# Substitutions in a minibinder against a carboxymuconolactone decarboxylase family protein

The target was a carboxymuconolactone decarboxylase family protein from Bacilli.

Target sequence: MTLLEYSNIGNTPFEKLLGHNKNLLKYWNNLSDFLSSDGAISKELKEELRRLLAQQNGCQYCKAKGNPTNKFLNEKSLLCIGFVEVYLKSKQNIPESSISLLKETMTDEEIIELITFVLFTTAQQHLGAILRLSE

Starting binder sequence: MKVKVVPLSKKGVPLIVLIPYDDDDRVKYFIVRKRFKTKEEAEKKKKKIESSDFDFGSPLSDDDIHIYQEGDYWYIDVEVPGAADVFLVAAVLQ

Predicted structure:
Amino acid sequence: MTLLEYSNIGNTPFEKLLGHNKNLLKYWNNLSDFLSSDGAISKELKEELRRLLAQQNGCQYCKAKGNPTNKFLNEKSLLCIGFVEVYLKSKQNIPESSISLLKETMTDEEIIELITFVLFTTAQQHLGAILRLSE
Amino acid sequence: MKVKVVPLSKKGVPLIVLIPYDDDDRVKYFIVRKRFKTKEEAEKKKKKIESSDFDFGSPLSDDDIHIYQEGDYWYIDVEVPGAADVFLVAAVLQ
């Protein structure tokens, strides 16, 4: 049982929690749609990163097992996956060397998209966990 | 067993990752490799890795870090179990 009642606005349980403030839901969904789409980081890789983040941020059934599948054994994917796993342990205390490593192969635009996606996804998962959304 | 080779850093001498995987595309470990002109350079990096406390596990042991000569170069191979370890080792080796 969630800690807030659902509103009548929104299509998913998560959206119905945000829908108590319809402007908040609108702006949240606009950013969410952008960050989840194909961009500097592919939609497919973003779904893998979301799965990894869920392991700690509030989705027990989404916990990843083992190392990445063969489709993610490329330079950018390994860097993004590695960054997420470091983030899950260190949170905001990311060493400078970690950013320096990303810069070896990623542009500033790509790195900002990665970091923003990770933090936004974390916020979404924490909001669900705080309100005890779906177990 | 098949091995995929992924370059991870391109500045100067490349840092590469060797990724053995089985017929089910399962990856159990990674090898992070870089070469150096001298044994002393490779040993210095080994000492840095050994003194590090990686976020996802215990410090690496001598059994996980191999220094060897091939031709005119000295190589370091670091065997790690997960992608986060690859990232951390790569950051030290680069």

All structures and binding effects here are model predictions, and experiments might show otherwise.

Design 1. The substitution p.Gly57Phe changed a binder loop residue that had no steady target contact. Binding was expected to be stronger than that of the starting design. Phe57 made no steady contact either, but binder Lys4 and Tyr21 now met target Asn70. Replacing a flexible glycine may have restrained the loop, an indirect effect at most. This became the best design so far.

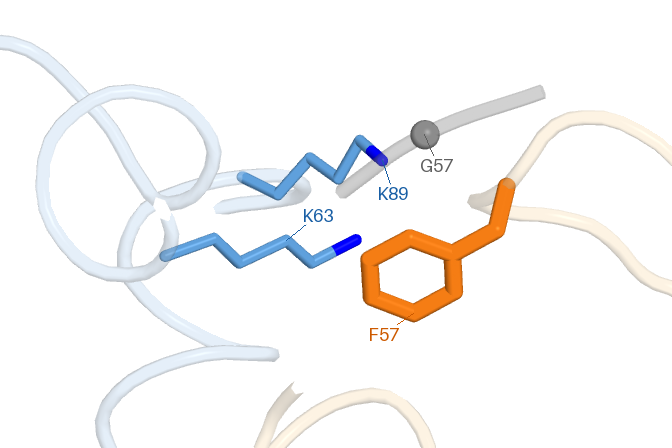
Close-up of p.Gly57Phe with target Lys63 and Lys89, the old binder laid onto the new pose (old side chain gray, new orange, target residues blue). In every panel, a dashed line is a polar contact in that particular model; the text counts only contacts that most of the models share.

Design 2. In the binder's third strand, p.Phe30Gln replaced a ring that lay against target Asn67 and Leu73. Introducing it was predicted to lower binding sharply. Gln30 only grazed target Leu78, and binder Lys4 and Tyr21 lost hold of target Asn70. A polar amide was probably a poor substitute for a broad hydrophobic face beside the leucine.

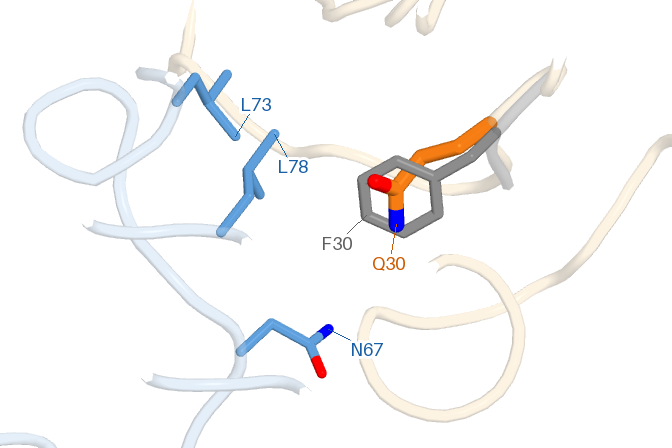
Close-up of p.Phe30Gln with target Asn67, Leu73 and Leu78.

Design 3. The substitution p.Asp85Ser removed a charge from the binder's second helix, at a position without lasting target contact. Where it was made, predicted affinity fell. Ser85 also stayed clear of the target, while binder Lys4 and Asp25 lost their hydrogen bonds to the backbone of target Asn70. No local contact explained those losses.

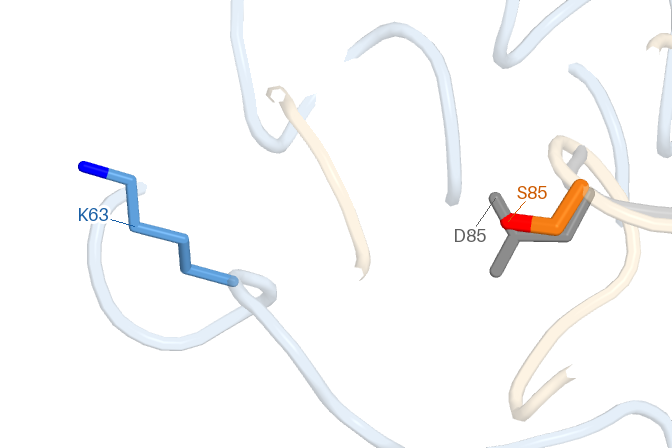
Close-up of p.Asp85Ser with target Lys63.

Design 4. The substitution p.Asp25Met altered a binder loop residue that formed a salt bridge with target Lys71 and a backbone-to-backbone hydrogen bond with Asn70, packing against both. The variant's modelled grip was far looser than before. Met25 held none of these contacts, and binder Lys4 and Val27 also left target Asn70. The carboxylate had probably anchored the loop, which an uncharged side chain could not do.

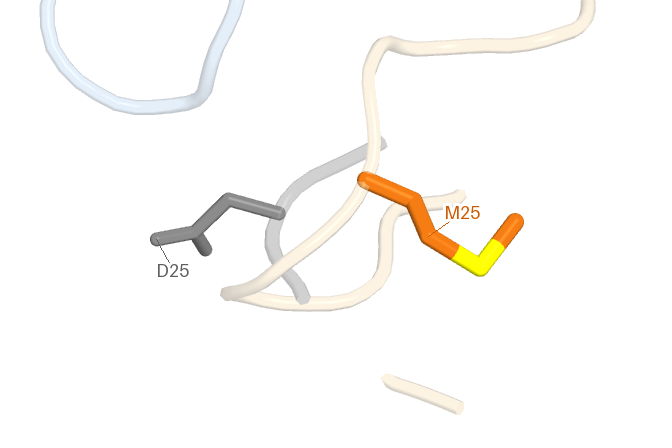
Close-up of p.Asp25Met, the old binder laid onto the new pose, with no target residue near enough to draw.

Design 5. The substitution p.Phe56Leu shrank a binder loop residue that rested on target Val86 and Lys89. Binding was expected to be on par with that of the best design so far. Leu56 merely brushed Lys89, while neighbouring Phe57 settled against target Glu85, perhaps compensating. The ring at position 56 appeared dispensable, but the substitution was not kept.

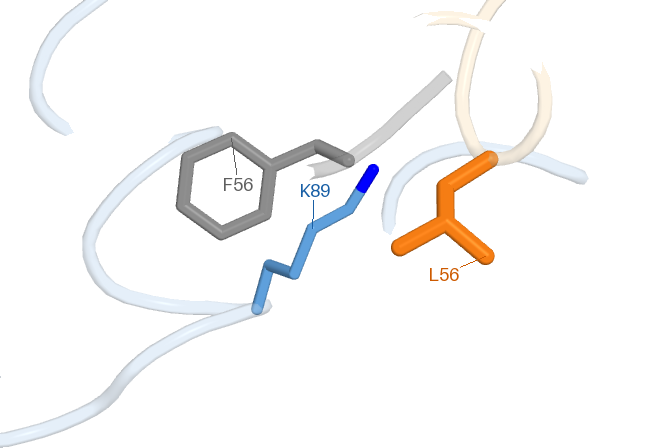
Close-up of p.Phe56Leu with target Lys89, the old binder laid onto the new pose.

Design 6. In the binder's first strand, p.Ser9Lys replaced a serine that hydrogen-bonded to target Glu104. Introducing it was predicted to raise binding. The pose shifted: the Lys9 backbone bonded to target Glu75, and binder Ile19 and Phe30 reached target Leu78, although binder Lys4 lost two hydrogen bonds. A positive charge may have suited the neighbourhood of two glutamates, even without a salt bridge from Lys9. This became the best design so far, carrying p.Ser9Lys + p.Gly57Phe.

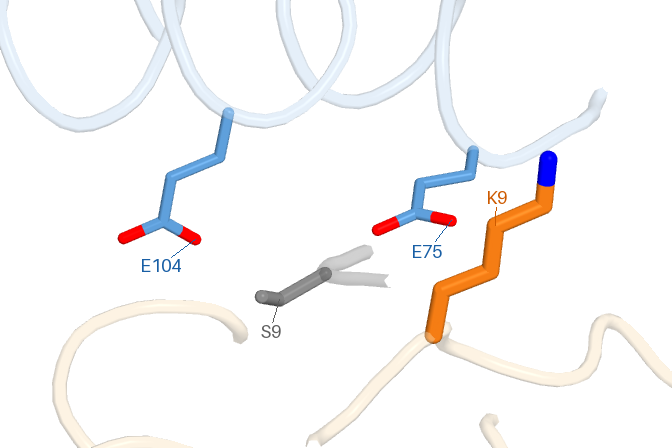
Close-up of p.Ser9Lys with target Glu75 and Glu104.

Design 7. In the binder's second helix, p.Phe87Leu replaced a ring that sat against target Leu78, Leu79 and Leu101. With this change, computed affinity declined. Leu87 kept Leu101 but traded the other two for target Phe83 and Ser98, and binder Val6 and Ile19 also came away from target Leu78. In this setting, the smaller side chain probably covered the leucine patch less completely.

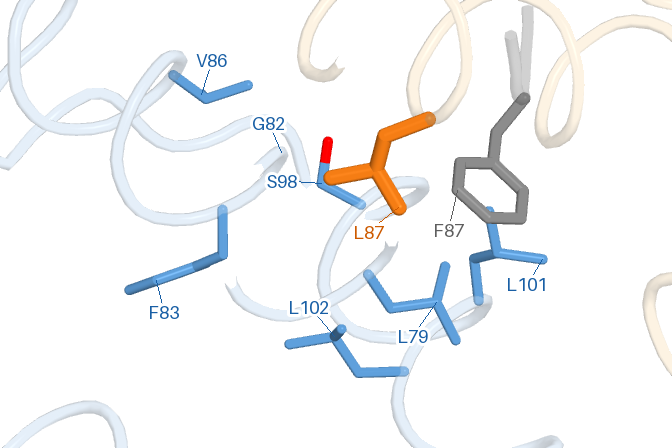
Close-up of p.Phe87Leu with target Leu79, Gly82, Phe83, Val86, Ser98, Leu101 and Leu102.

Design 8. One helical turn further on, p.Ala91Gly removed a methyl group that had no stable target contact in the best design so far. The predicted grip was neither tighter nor looser than before. Gly91 likewise made no steady contact, so the methyl group seemed to contribute little. The substitution was set aside.

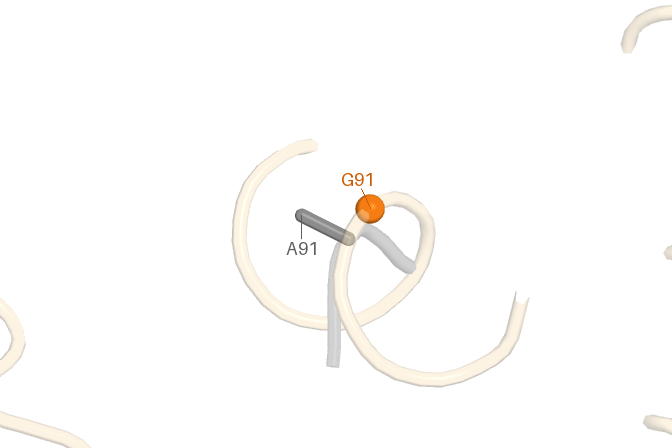
Close-up of p.Ala91Gly, with no target residue within drawing distance.

Design 9. The substitution p.Phe87Tyr added a hydroxyl to the binder ring that touched target Leu78, Leu79 and Leu101. Binding was expected to be much weaker than that of the best design so far. Tyr87 retained Leu79 and Leu101 but lost Leu78, and its hydroxyl found no hydrogen-bond partner on the target. Placing an unpaired polar group among leucines was the likely cost.

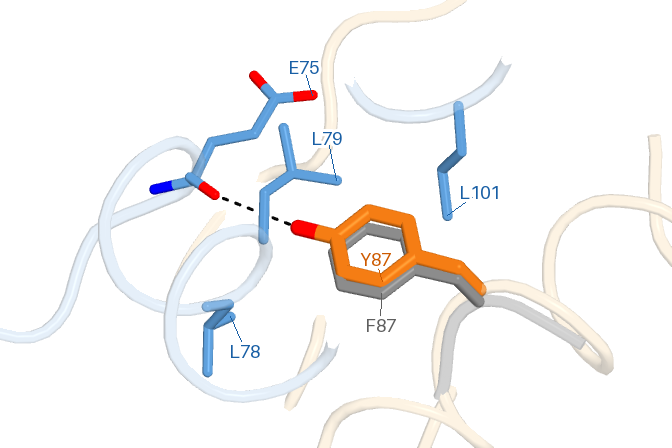
Close-up of p.Phe87Tyr with target Glu75, Leu78, Leu79 and Leu101.

Design 10. In the binder's first helix, p.Glu50Leu replaced an acidic residue that did not engage the target. Introducing it was predicted to leave binding essentially intact. Leu50 also lay outside the interface, which probably explained why exchanging charge for hydrophobicity mattered so little. It was not carried forward.

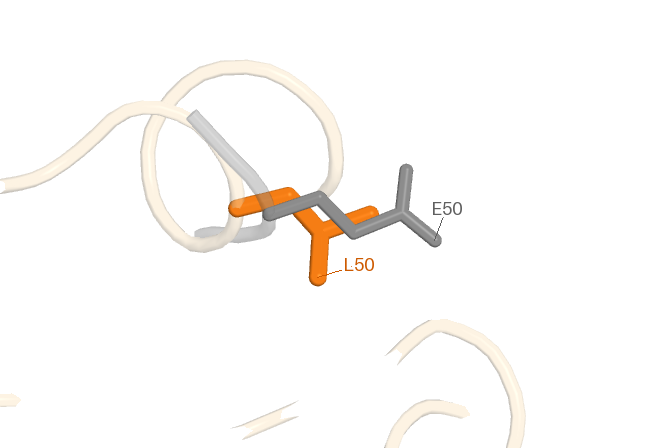
Close-up of p.Glu50Leu, with no target residue close enough to show.

Design 11. The substitution p.Arg26Gly removed a binder loop side chain that formed a salt bridge with target Glu48, hydrogen-bonded to the Asn67 backbone and lay against Asn67 and Thr69, though near the like charge of Arg51. Where it was made, predicted affinity dropped steeply. Gly26 had no steady contact, the pose moved, and adjacent Asp25 lost its hold on target Asn70. Binder Lys10 gained a salt bridge to target Glu75, apparently too little to compensate. The arginine may have helped position the whole loop.

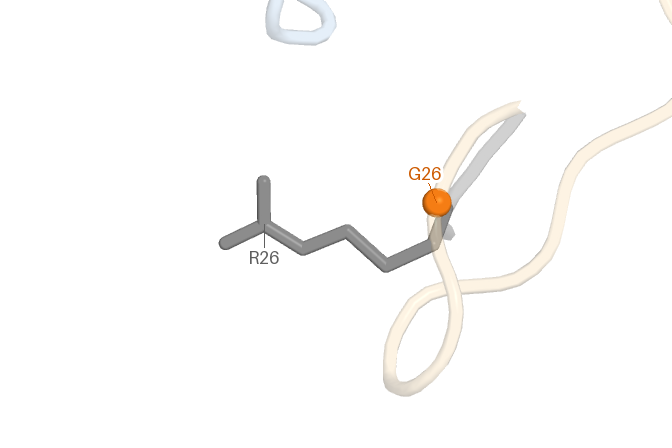
Close-up of p.Arg26Gly, the old binder laid onto the new pose, with no target residue in range.

Design 12. In the binder's second helix, p.Ala84Arg enlarged a residue that nestled against target Gly82 and bonded through its backbone to Glu85. The modelled grip was much looser than before. Arg84 kept that bond and touched target Val86, but formed no salt bridge with Glu85. The pose shifted, costing contacts with target Leu78 and Asn70. The long, charged side chain probably could not fit where alanine had approached the target helix so closely.

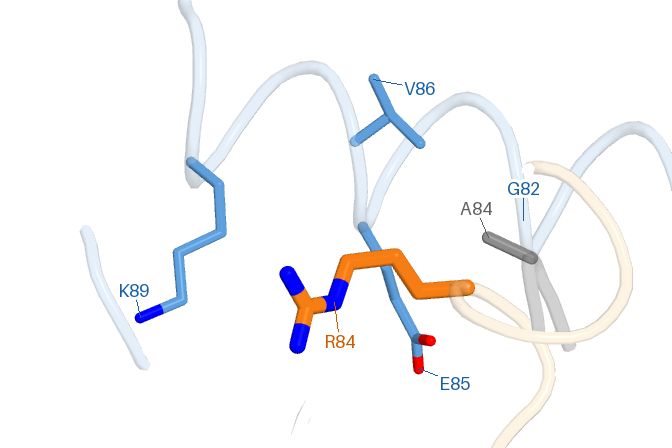
Close-up of p.Ala84Arg with target Gly82, Glu85, Val86 and Lys89.

Design 13. The combination p.Val6Ala + p.Arg26Gln + p.Phe56Ile changed three binder sites. Val6, in the first strand, had touched target Leu73, Asn74 and Leu78; Arg26 had engaged Glu48, Asn67 and Thr69; and Phe56 had only skimmed Lys89. Binding was expected to be far weaker than that of the best design so far. Ala6 just reached target Leu73, Gln26 grazed Lys65, and Ile56 rested on Val86. Lost strand packing and the missing arginine were both plausible causes, but their shares could not be separated.

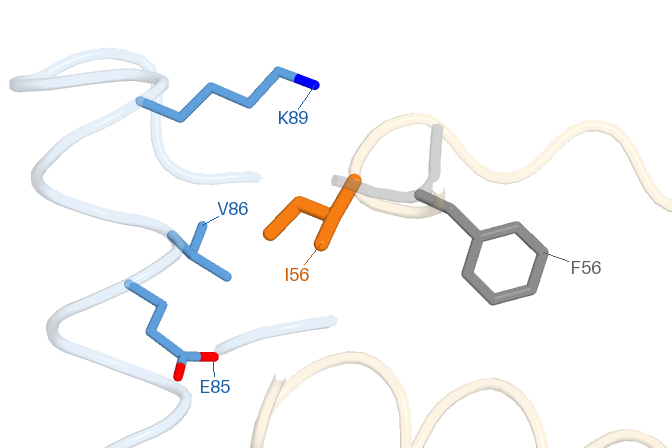
Close-up of p.Phe56Ile with target Glu85, Val86 and Lys89.

Design 14. The combination p.Ala83Phe + p.Phe87Leu + p.Ala91Gly altered the binder's second helix. Ala83 had touched target Ile81 and bonded through its backbone to Glu85, Phe87 had covered Leu78, Leu79 and Leu101, and Ala91 had no steady contact. Introducing all three was predicted to raise binding. In a shifted pose, binder Phe83 kept the alanine's contacts and spread across target Asn67, Pro68, Leu73, Leu78 and Glu85. Leu87 met target Gly82, Phe83, Val86, Ser98 and Leu101, while Gly91 brushed Ser97 and Leu101. Because p.Phe87Leu alone had been unfavorable and p.Ala91Gly neutral, the new ring may have taken over coverage of Leu78 and allowed leucine to fit nearby, but p.Ala83Phe was never tested alone. All three were carried forward.

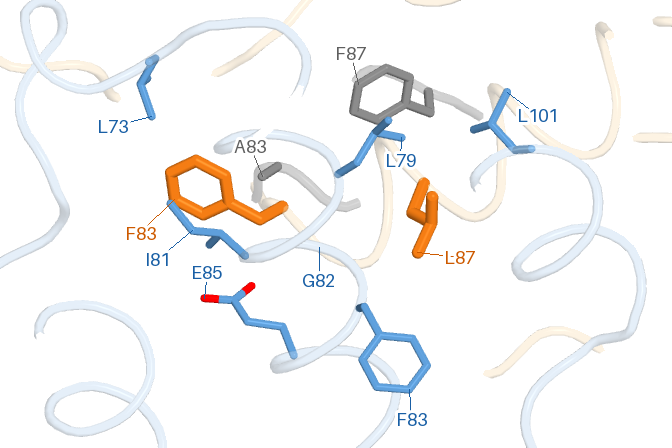
Close-up of p.Ala83Phe + p.Phe87Leu with target Leu73, Leu79, Ile81, Gly82, Phe83, Glu85 and Leu101.

Design 15. The combination p.Arg26Glu + p.Val27Ile + p.Gly82Thr changed binder loop residues. In the best design so far, Arg26 no longer had a steady target contact, Val27 lay against target Asn70, and binder Gly82 grazed target Glu85. With these substitutions, computed affinity fell. Glu26 stayed unengaged, Thr82 still only grazed Glu85, and Ile27 moved to target Asn67 and Leu73, bonding to Asn67 through its backbone. Binder Lys4 and Asp25 lost their hydrogen bonds to target Asn70, a possible cause that could not be assigned to one substitution.

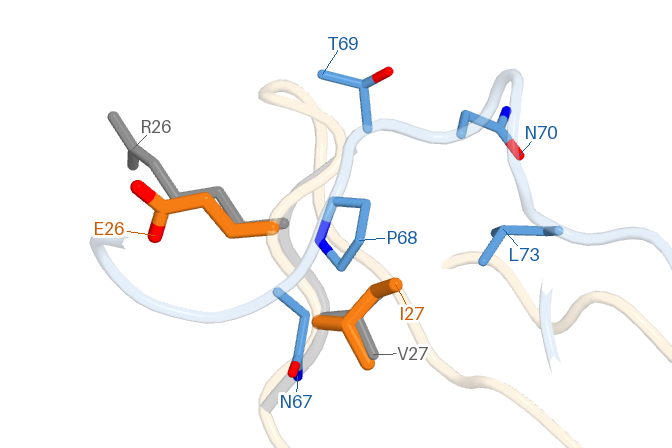
Close-up of p.Arg26Glu + p.Val27Ile with target Asn67, Pro68, Thr69, Asn70 and Leu73.

Design 16. The substitution p.Arg26Glu alone reversed the charge of the binder loop residue that now lacked steady target contact. The predicted grip was far looser than before. Glu26 made no steady contact either, yet Asp25 lost its backbone bond to target Asn70 and its packing on Lys71. Another negative charge beside the binder's run of aspartates may have unsettled the loop. The milder loss in design 15 suggested that its other substitutions had partly offset this one.

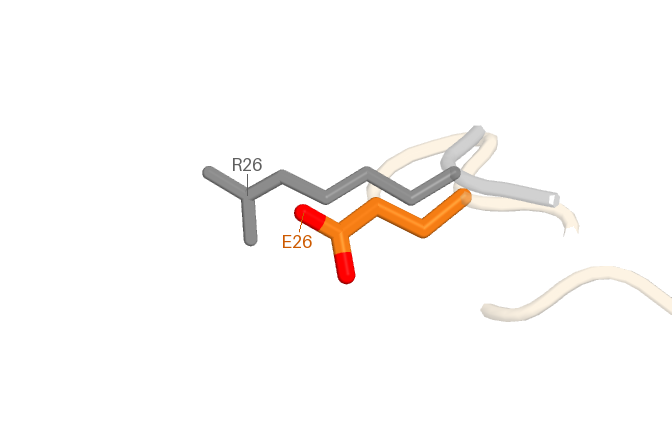
Close-up of p.Arg26Glu, with no target residue near enough to appear.

The best design overall was design 14, carrying p.Ser9Lys + p.Gly57Phe + p.Ala83Phe + p.Phe87Leu + p.Ala91Gly. Its interface was modelled with confidence, and its predicted binding was far stronger than that of the starting design.

Final binder sequence: MKVKVVPLKKKGVPLIVLIPYDDDDRVKYFIVRKRFKTKEEAEKKKKKIESSDFDFFSPLSDDDIHIYQEGDYWYIDVEVPGFADVLLVAGVLQ

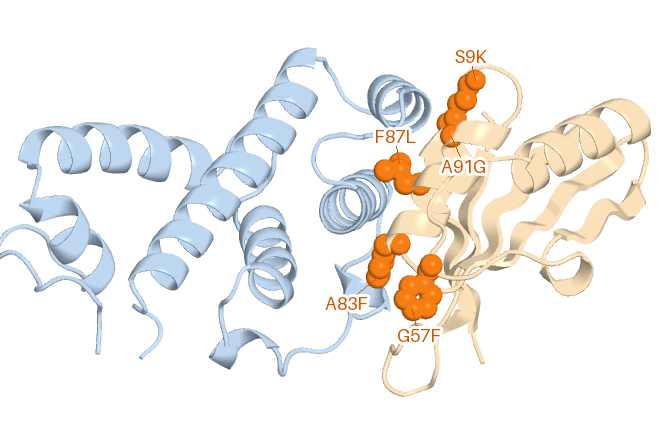
The whole final complex, with the target pale blue, the binder pale orange and side chains that differ from the start as orange spheres.

The predictions favored hydrophobic coverage of target Leu73, Leu78, Leu79, Val86 and Leu101. Binder Val6, Leu8, Val17 and Ile19 supplied it from the strands, and Phe83, Leu87 and Leu88 from the second helix, with leucine at 87 favored only alongside the other helix substitutions. A small residue suited binder position 84, whose backbone bonded to target Glu85. Around this core, the predictions favored binder Lys4 and Asp25 holding target Asn70 and Lys71, and Lys9 near the target's glutamates. They also favored Arg26, Phe30, Phe57 and Asp85 in the binder, although none had a steady target contact in the final model. They disfavored polar replacements at binder positions 30 and 87, a bulky charged residue at 84, and loss of the native charges at 25, 26 and 85.